User: A tryptophan sits in the wall of the binding cleft of the target, dihydrofolate reductase from Nitrosocosmicus. How does this 66-residue minibinder fit there?

Target sequence: MVKVSVFIGTSLDGFIARENGDIDWLDDANKQVTPGEDFGFKSFLESVDQIIMGRKTFDQVMNFDNWPYNNTKMIVLTSKNIEIPEKLRETVTTSNTSSPEQLIKELSDQSINHIYIDGGIVIQDFLSARLVDEITVTIVPILIGKGKSFTGLLLKDSSLKHLKTTVYNFGFVQIKYKINK

Starting binder: MKFDDEFVNFFLYLFLYQLARLAWEEFQKALKSGSSDPEEIEKLRKKALRYYRQLRRLLKRYRESR

Predicted complex (target, then binder):
Amino acid sequence: MVKVSVFIGTSLDGFIARENGDIDWLDDANKQVTPGEDFGFKSFLESVDQIIMGRKTFDQVMNFDNWPYNNTKMIVLTSKNIEIPEKLRETVTTSNTSSPEQLIKELSDQSINHIYIDGGIVIQDFLSARLVDEITVTIVPILIGKGKSFTGLLLKDSSLKHLKTTVYNFGFVQIKYKINK
Amino acid sequence: MKFDDEFVNFFLYLFLYQLARLAWEEFQKALKSGSSDPEEIEKLRKKALRYYRQLRRLLKRYRESR
């Protein structure tokens, strides 16, 4: 049984970015974060067998000197040929599938147990298809008033079961939910 | 499924922010100690600036403003 997880940060009022996609509002908040604090992201990645990522998000990270995703295998969703840097070719592949459901089935057939999905549109597509099982939200202690929601358009409400809350000294609160199907 | 996604996750931004902060602190410590090799100090400065440049490229306002 494969588990599909989202692991994100939002403002208190539920946004992942400004309407124009900027994340400038994170600068001041991050100054308060203790050096080395990652809100459990490294431990989360250690539990993950497969990452699925949107192409433009991958474009942002592929040339980093330090790769943030360890040796965890990654599929980049793209219809275009992209050149994957040599250092990443053992862990990163591409897929042009049009179906989140089919991709999850293919990975489940390969004995993948835990999938982490990232990318604004990718998260929205998987939520809309009701394929996400677990969501961890780190609430950044700021209100930005308007912006991009991580859910997108949902045709039906999704009820949640609370799993865990972690409160950090500098005002960040992390909440983990199971999404009921 | 659409593939054009300009989302940068908080944790990606935090990852770079922590690297940049640590690199800058290493540079400042070497500069203040006075005992470090000038070539090592310059290497630390370039590393810190490289991380801050990568961090700024995640912010659309800097990319759009040039």

Expert: Its opening loop and first helix fill the cleft, and its second helix lies along the rim. All complexes here are modelled, so binding outcomes are predictions rather than measurements. Each variant is compared with its parent, the best design so far. Mutated residues are the binder's, and their contact partners are the target's.

User: What do Phe3Tyr and Phe7Leu in the opening loop do, with Phe15Tyr in the first helix?

Expert: Predicted binding is about unchanged, so the parent stays. Tyr3 hydrogen-bonds to target Asp125, position 7 trades a backbone bond with Thr57 for one with Gly120, and position 15 moves from Asn66 and Pro68 to Asp38 and Phe41. The pose shifts, and gains may offset losses.

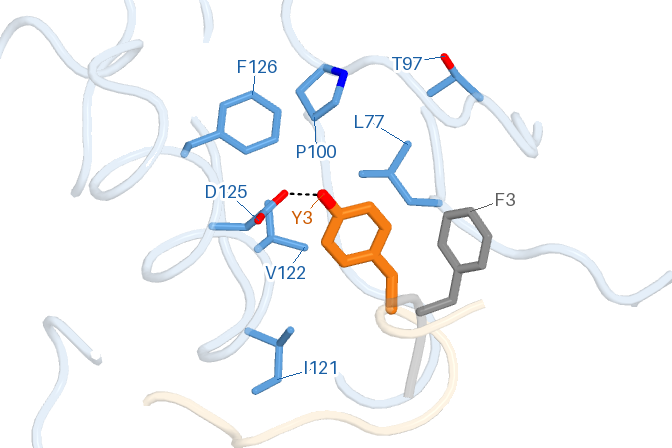
Phe3Tyr near target Leu77 and Asp125, with the old side chain gray, the new one orange and target residues blue. Dashes in these pictures mark polar contacts in a single prediction; the text goes by what most predictions agree on, which may be fewer bonds.

User: And Phe10Leu with Leu19Met, both in the first helix?

Expert: This pair is predicted to strengthen binding, and the variant becomes the parent. Phe10 reaches target Phe39, Val140 and Phe172, whereas Leu10 settles against Ile16, Ile23 and Trp25, a hydrophobic pocket that may suit a smaller, branched side chain. Position 19 moves from Asn66 to Gly36 and Asp38. Either mutation could be responsible.

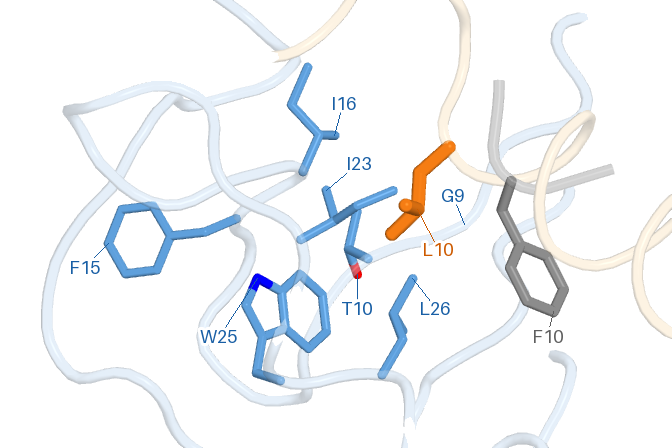
Phe10Leu among target Ile16, Ile23, Trp25 and Leu26.

User: What about Asp4Gln in the loop and Leu22Asp in the first helix?

Expert: They are predicted to weaken binding greatly, and the variant cannot be placed reliably. In the parent, Asp4 forms a salt bridge with target Arg55, and Leu22 rests against Pro35 and Gly36. Removing a paired charge and putting a charge on a nonpolar contact could both hurt.

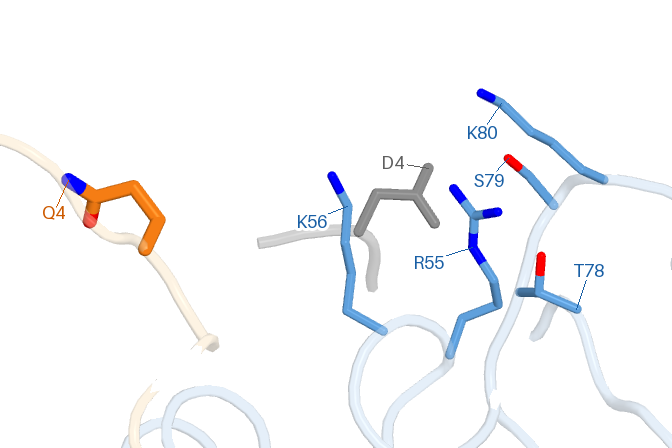
Asp4Gln, overlaid on the parent's pose, near target Arg55 and Lys56.

User: How about Glu25Met in the first helix, with Arg50Phe and Leu58Tyr in the second?

Expert: Much weaker binding is predicted. All three keep their neighbours, but Phe50 cannot make arginine's hydrogen bond to target Asn66, and binder Lys47 and Gln54 also lose bonds to that loop. This polar edge probably prefers polar partners.

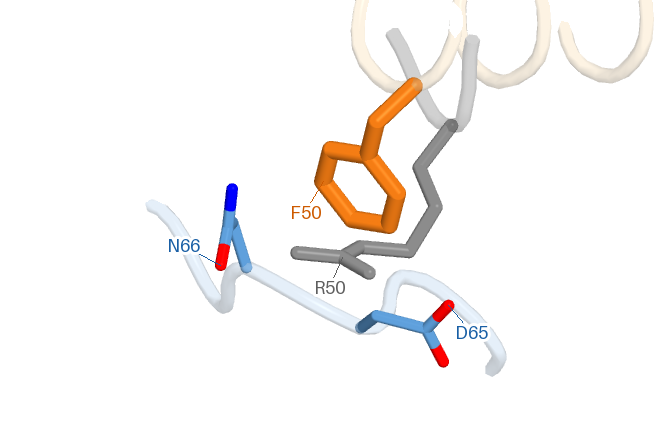
Arg50Phe beside target Asp65 and Asn66.

User: What happens with Leu58Glu and Tyr62Arg in the second helix?

Expert: They are predicted to weaken binding. Leu58 lies against target Gln60 and Phe64, while Glu58 only grazes Gln60. Arg62 keeps tyrosine's contact with Ile23 but loses Ala17. Charged side chains may cover these surfaces less well.

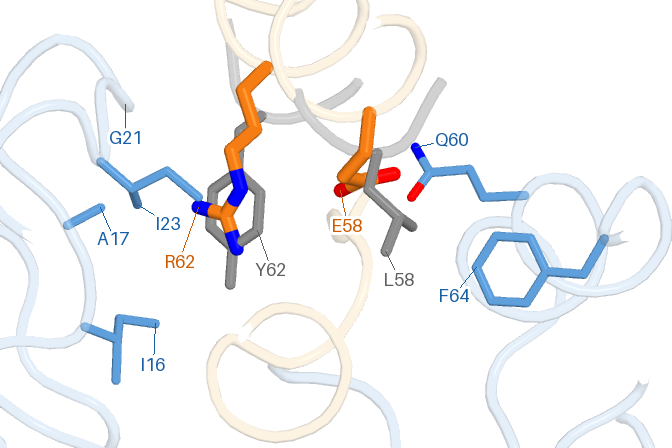
Tyr62Arg and Leu58Glu with target Ala17, Ile23, Gln60 and Phe64.

User: And Met1Ala at the tip, with Leu10Tyr and Gln18Gly in the first helix?

Expert: Binding is predicted to weaken. The pose shifts, and Tyr10 leaves the target's Trp25 pocket for Phe39 and Phe172, much where phenylalanine sits in the starting design, adding a bond to Asn30. Ala1 loses methionine's contacts around Pro100, and Gly18 loses the bonds to Asn30 and Gly36. Glycine may also loosen the helix.

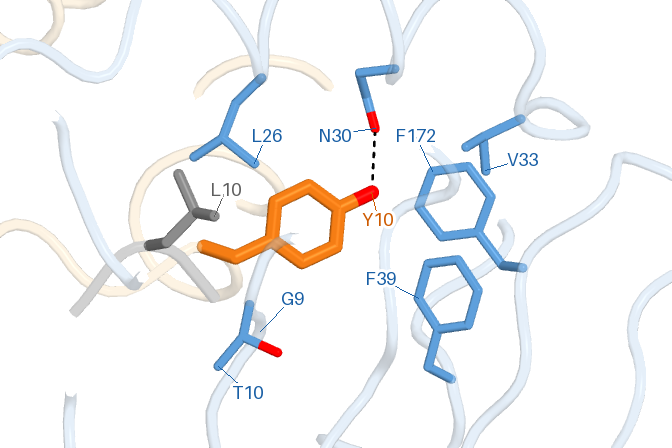
Leu10Tyr near target Leu26, Asn30, Phe39 and Phe172.

User: What of Phe11Leu and Leu14Ala in the first helix, plus Gln54Glu in the second?

Expert: These are predicted to weaken binding sharply. Leu11 loses the ring's contact with target Phe41, and Ala14 gives up Leu26, Val140 and Phe172, touching only Phe39. Smaller side chains plausibly leave the hydrophobic cleft underfilled. Glu54 keeps glutamine's contacts and adds a bond to Asn66, though near the like charge of Asp65.

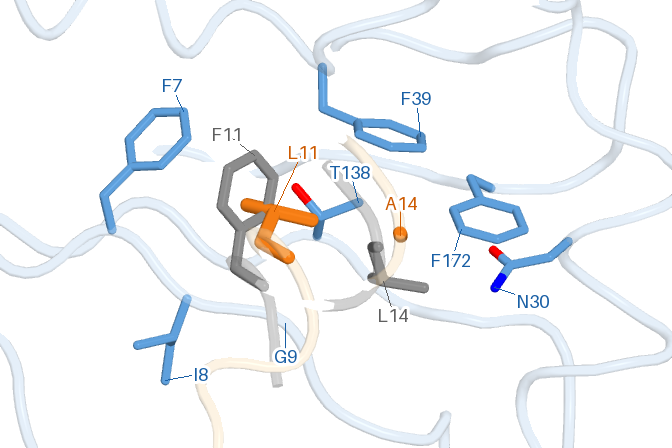
Phe11Leu and Leu14Ala with target Ile8, Phe39, Thr138 and Phe172.

User: How do the loop mutations Phe7Met, Asn9Ile and Arg66Gln fare with Arg21Met in the first helix?

Expert: Predicted binding weakens greatly. Met7 loses the backbone bond to Gly120, Ile9 loses asparagine's bond to target Phe7, and Met21 loses arginine's bonds to Asn30 and Val33. All involve the target's backbone, which may be an important anchor. Gln66 still touches Asn20.

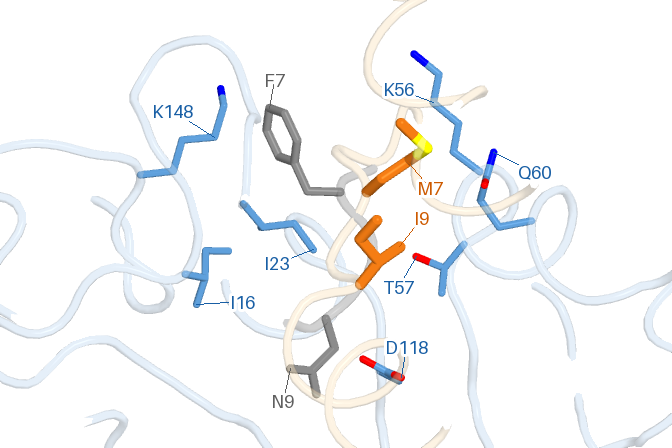
Phe7Met and Asn9Ile near target Ile23, Lys56, Gln60 and Asp118.

User: What about Glu6Asp and Phe7Leu in the loop, with Leu14Ile and Arg50Ser in the helices?

Expert: Together they are predicted to strengthen binding, and all four are carried forward. The shorter Asp6 keeps glutamate's bonds to the backbone of target Gly120 and Ile121 and adds one to Thr57. Leu7 adds contact with Ile16, and Ile14 exchanges Val140 for Phe39. Ser50 bonds to Asp65 as well as Asn66. Better polar pairing may contribute, but no mutation is isolated.

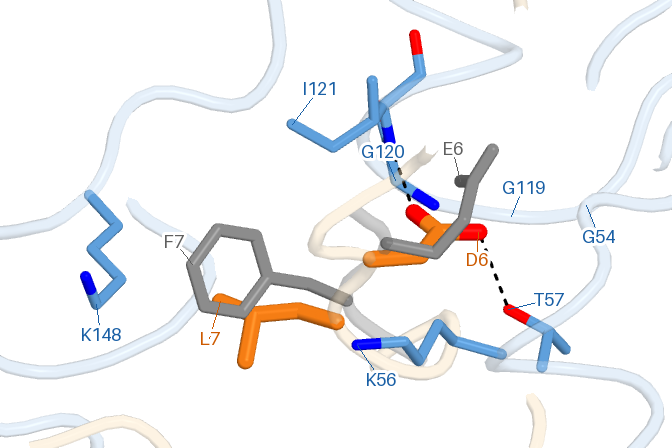
Glu6Asp and Phe7Leu beside target Thr57, Gly120, Ile121 and Lys148.

User: And Leu22Lys in the first helix with Lys60Glu in the second?

Expert: Little change in binding is predicted, so the parent is kept. Lys22 lies against target Pro35 and Gly36 as leucine does, probably using its hydrocarbon stem. Position 60 goes from no stable contact to just brushing Gln60.

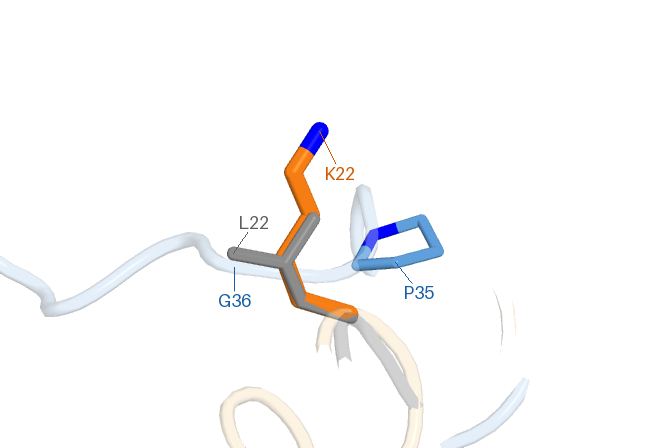
Leu22Lys beside target Pro35 and Gly36.

User: What do Lys2Gln and Asp6Tyr in the loop do, with Ser50Tyr and Tyr62Leu in the second helix?

Expert: They are predicted to weaken binding severely, with no dependable pose to inspect. In the parent, Asp6 bonds around target Gly120 and Ser50 to Asp65 and Asn66, places where tyrosine may be too bulky. Tyr62 covers Ala17 and Ile23, while Lys2 has no lasting partner.

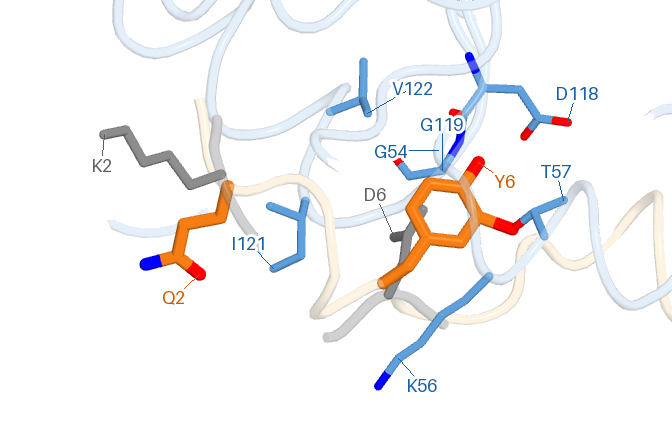
Asp6Tyr and Lys2Gln with target Thr57, Gly119 and Ile121.

User: How about Tyr13His, Phe15Ile and Leu22Val in the first helix, with Arg63Tyr in the second?

Expert: The prediction is weaker binding. His13 keeps target Ile23 and Leu26, but Ile15 loses Lys42, Val22 loses Gly36, and Tyr63 drops faint contacts with Gly21 and Asp22. Shorter reach along the first helix is a possible cause.

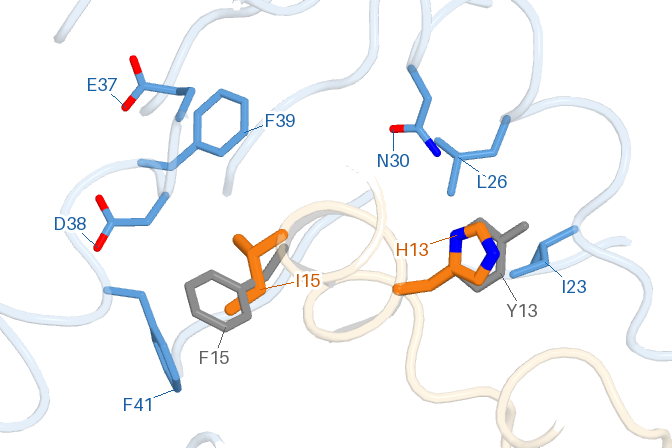
Phe15Ile and Tyr13His near target Ile23, Leu26, Asp38 and Phe41.

User: And Asp5Ser in the loop, with Lys47Ala and Gln54Arg in the second helix?

Expert: This variant is predicted to weaken binding greatly. Arg54 stays against target Phe64 and Asn66 but lacks glutamine's bonds to the Asp65 and Asn66 backbone. Binder positions 47 and 50 also lose bonds to Asn66. Position 5 skims Ile121 either way, so the disrupted network seems the likelier cause.

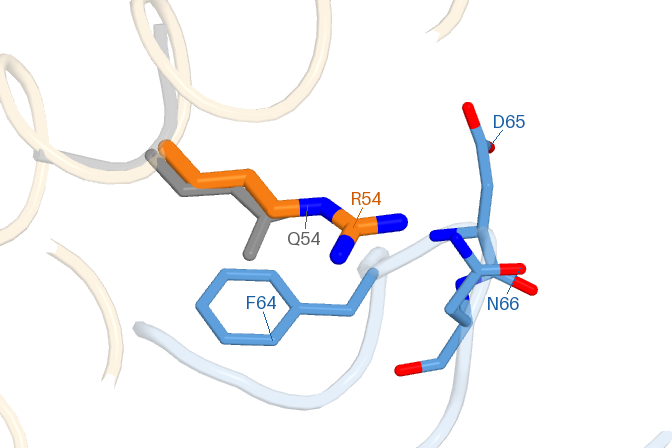
Gln54Arg beside target Phe64, Asp65 and Asn66.

User: What about Asp5Asn, with Leu58Ile and Leu59Phe in the second helix?

Expert: Predicted binding holds roughly level, and the parent stays. Asn5 makes fuller contact with target Ile121, while Ile58 keeps Phe64 and Phe59 keeps Ile23. These modest swaps appear to be tolerated.

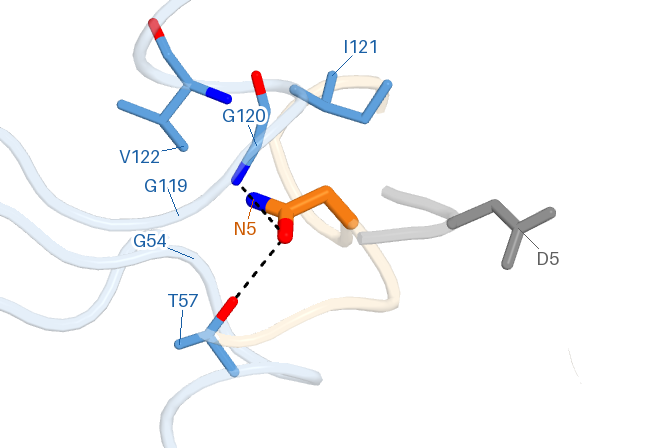
Asp5Asn near target Gly120 and Ile121.

User: What happens with Leu12Ala and Arg21Glu in the first helix, plus Arg53Asp and Arg61Ile in the second?

Expert: Binding is predicted to become far weaker. Glu21 loses arginine's bonds to the backbone of target Asn30, Lys31 and Val33, as expected of a carboxylate that cannot donate to carbonyls. Asp53 loses the salt bridge with Asp65, and Ala12 no longer reaches Pro68. Ile61 removes a like charge near Lys56, apparently without making up the difference.

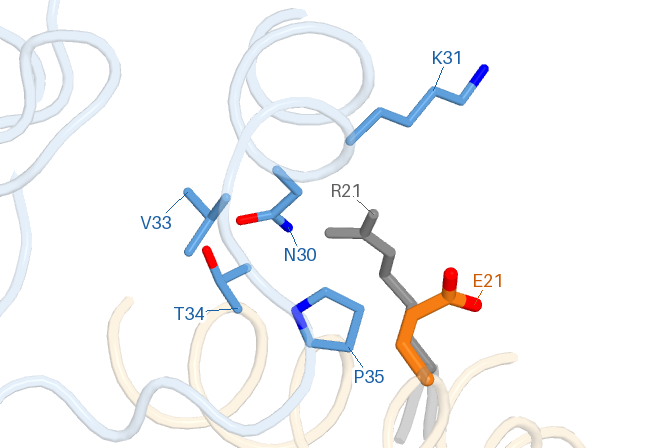
Arg21Glu near target Asn30, Lys31, Val33 and Pro35.

User: And Gln18Ala in the first helix, with Gln54Glu and Leu59Lys in the second?

Expert: They are predicted to strengthen binding, making this variant the parent. Lys59 keeps leucine's contact with target Ile23 and adds a salt bridge to Asp27. Ala18 loses the bond to Asn30 but retains the backbone bond to Gly36 and touches Edu37's place in the loop, Glu37. Glu54 adds a bond to Asn66 despite nearby Asp65. Since Gln54Glu also appears in a variant predicted to be far weaker, its own effect is unresolved.

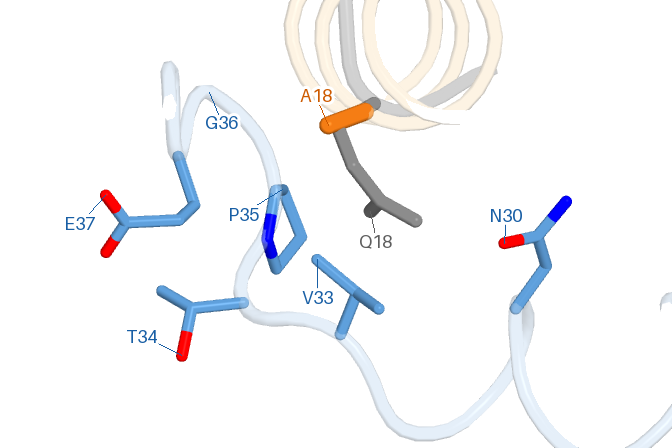
Gln18Ala beside target Asn30, Gly36 and Glu37.

User: Which design comes out best overall?

Expert: That variant, which is predicted to bind far more strongly than the start and has a confidently modelled interface. It carries Glu6Asp, Phe7Leu, Phe10Leu, Leu14Ile, Gln18Ala, Leu19Met, Arg50Ser, Gln54Glu and Leu59Lys.

Final binder: MKFDDDLVNLFLYIFLYAMARLAWEEFQKALKSGSSDPEEIEKLRKKALSYYRELRRLKKRYRESR

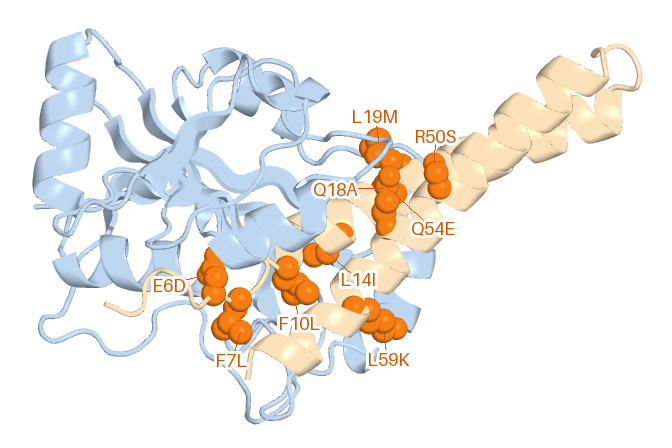
The final complex, with the target pale blue, the binder pale orange and side chains that differ from the start as orange spheres.

User: So what does this target want from a binder?

Expert: The predictions favor short polar anchors in the opening loop: binder Asp4 at target Arg55, Asp6 at Thr57 and the Gly120 backbone, and Asn9 at Asp118 and the backbone of target Phe7. In the cleft they favor fitted hydrophobic side chains, with leucine at binder position 10, phenylalanine at 11 and 15, and leucine or isoleucine at 14. Along the rim they favor binder Arg21 donating to backbone carbonyls, Ser50, Arg53 and Glu54 or Gln54 engaging target Asp65 and Asn66, and Lys59 reaching target Asp27.

Because the mutations come in groups, each preference is an inference. The predictions argue against shrinking binder positions 11 and 14, putting aromatic rings at 6, 10 or 50, placing acids at 21, 22, 53 or 58, and giving up the backbone hydrogen bonds made by positions 9, 21 and 54.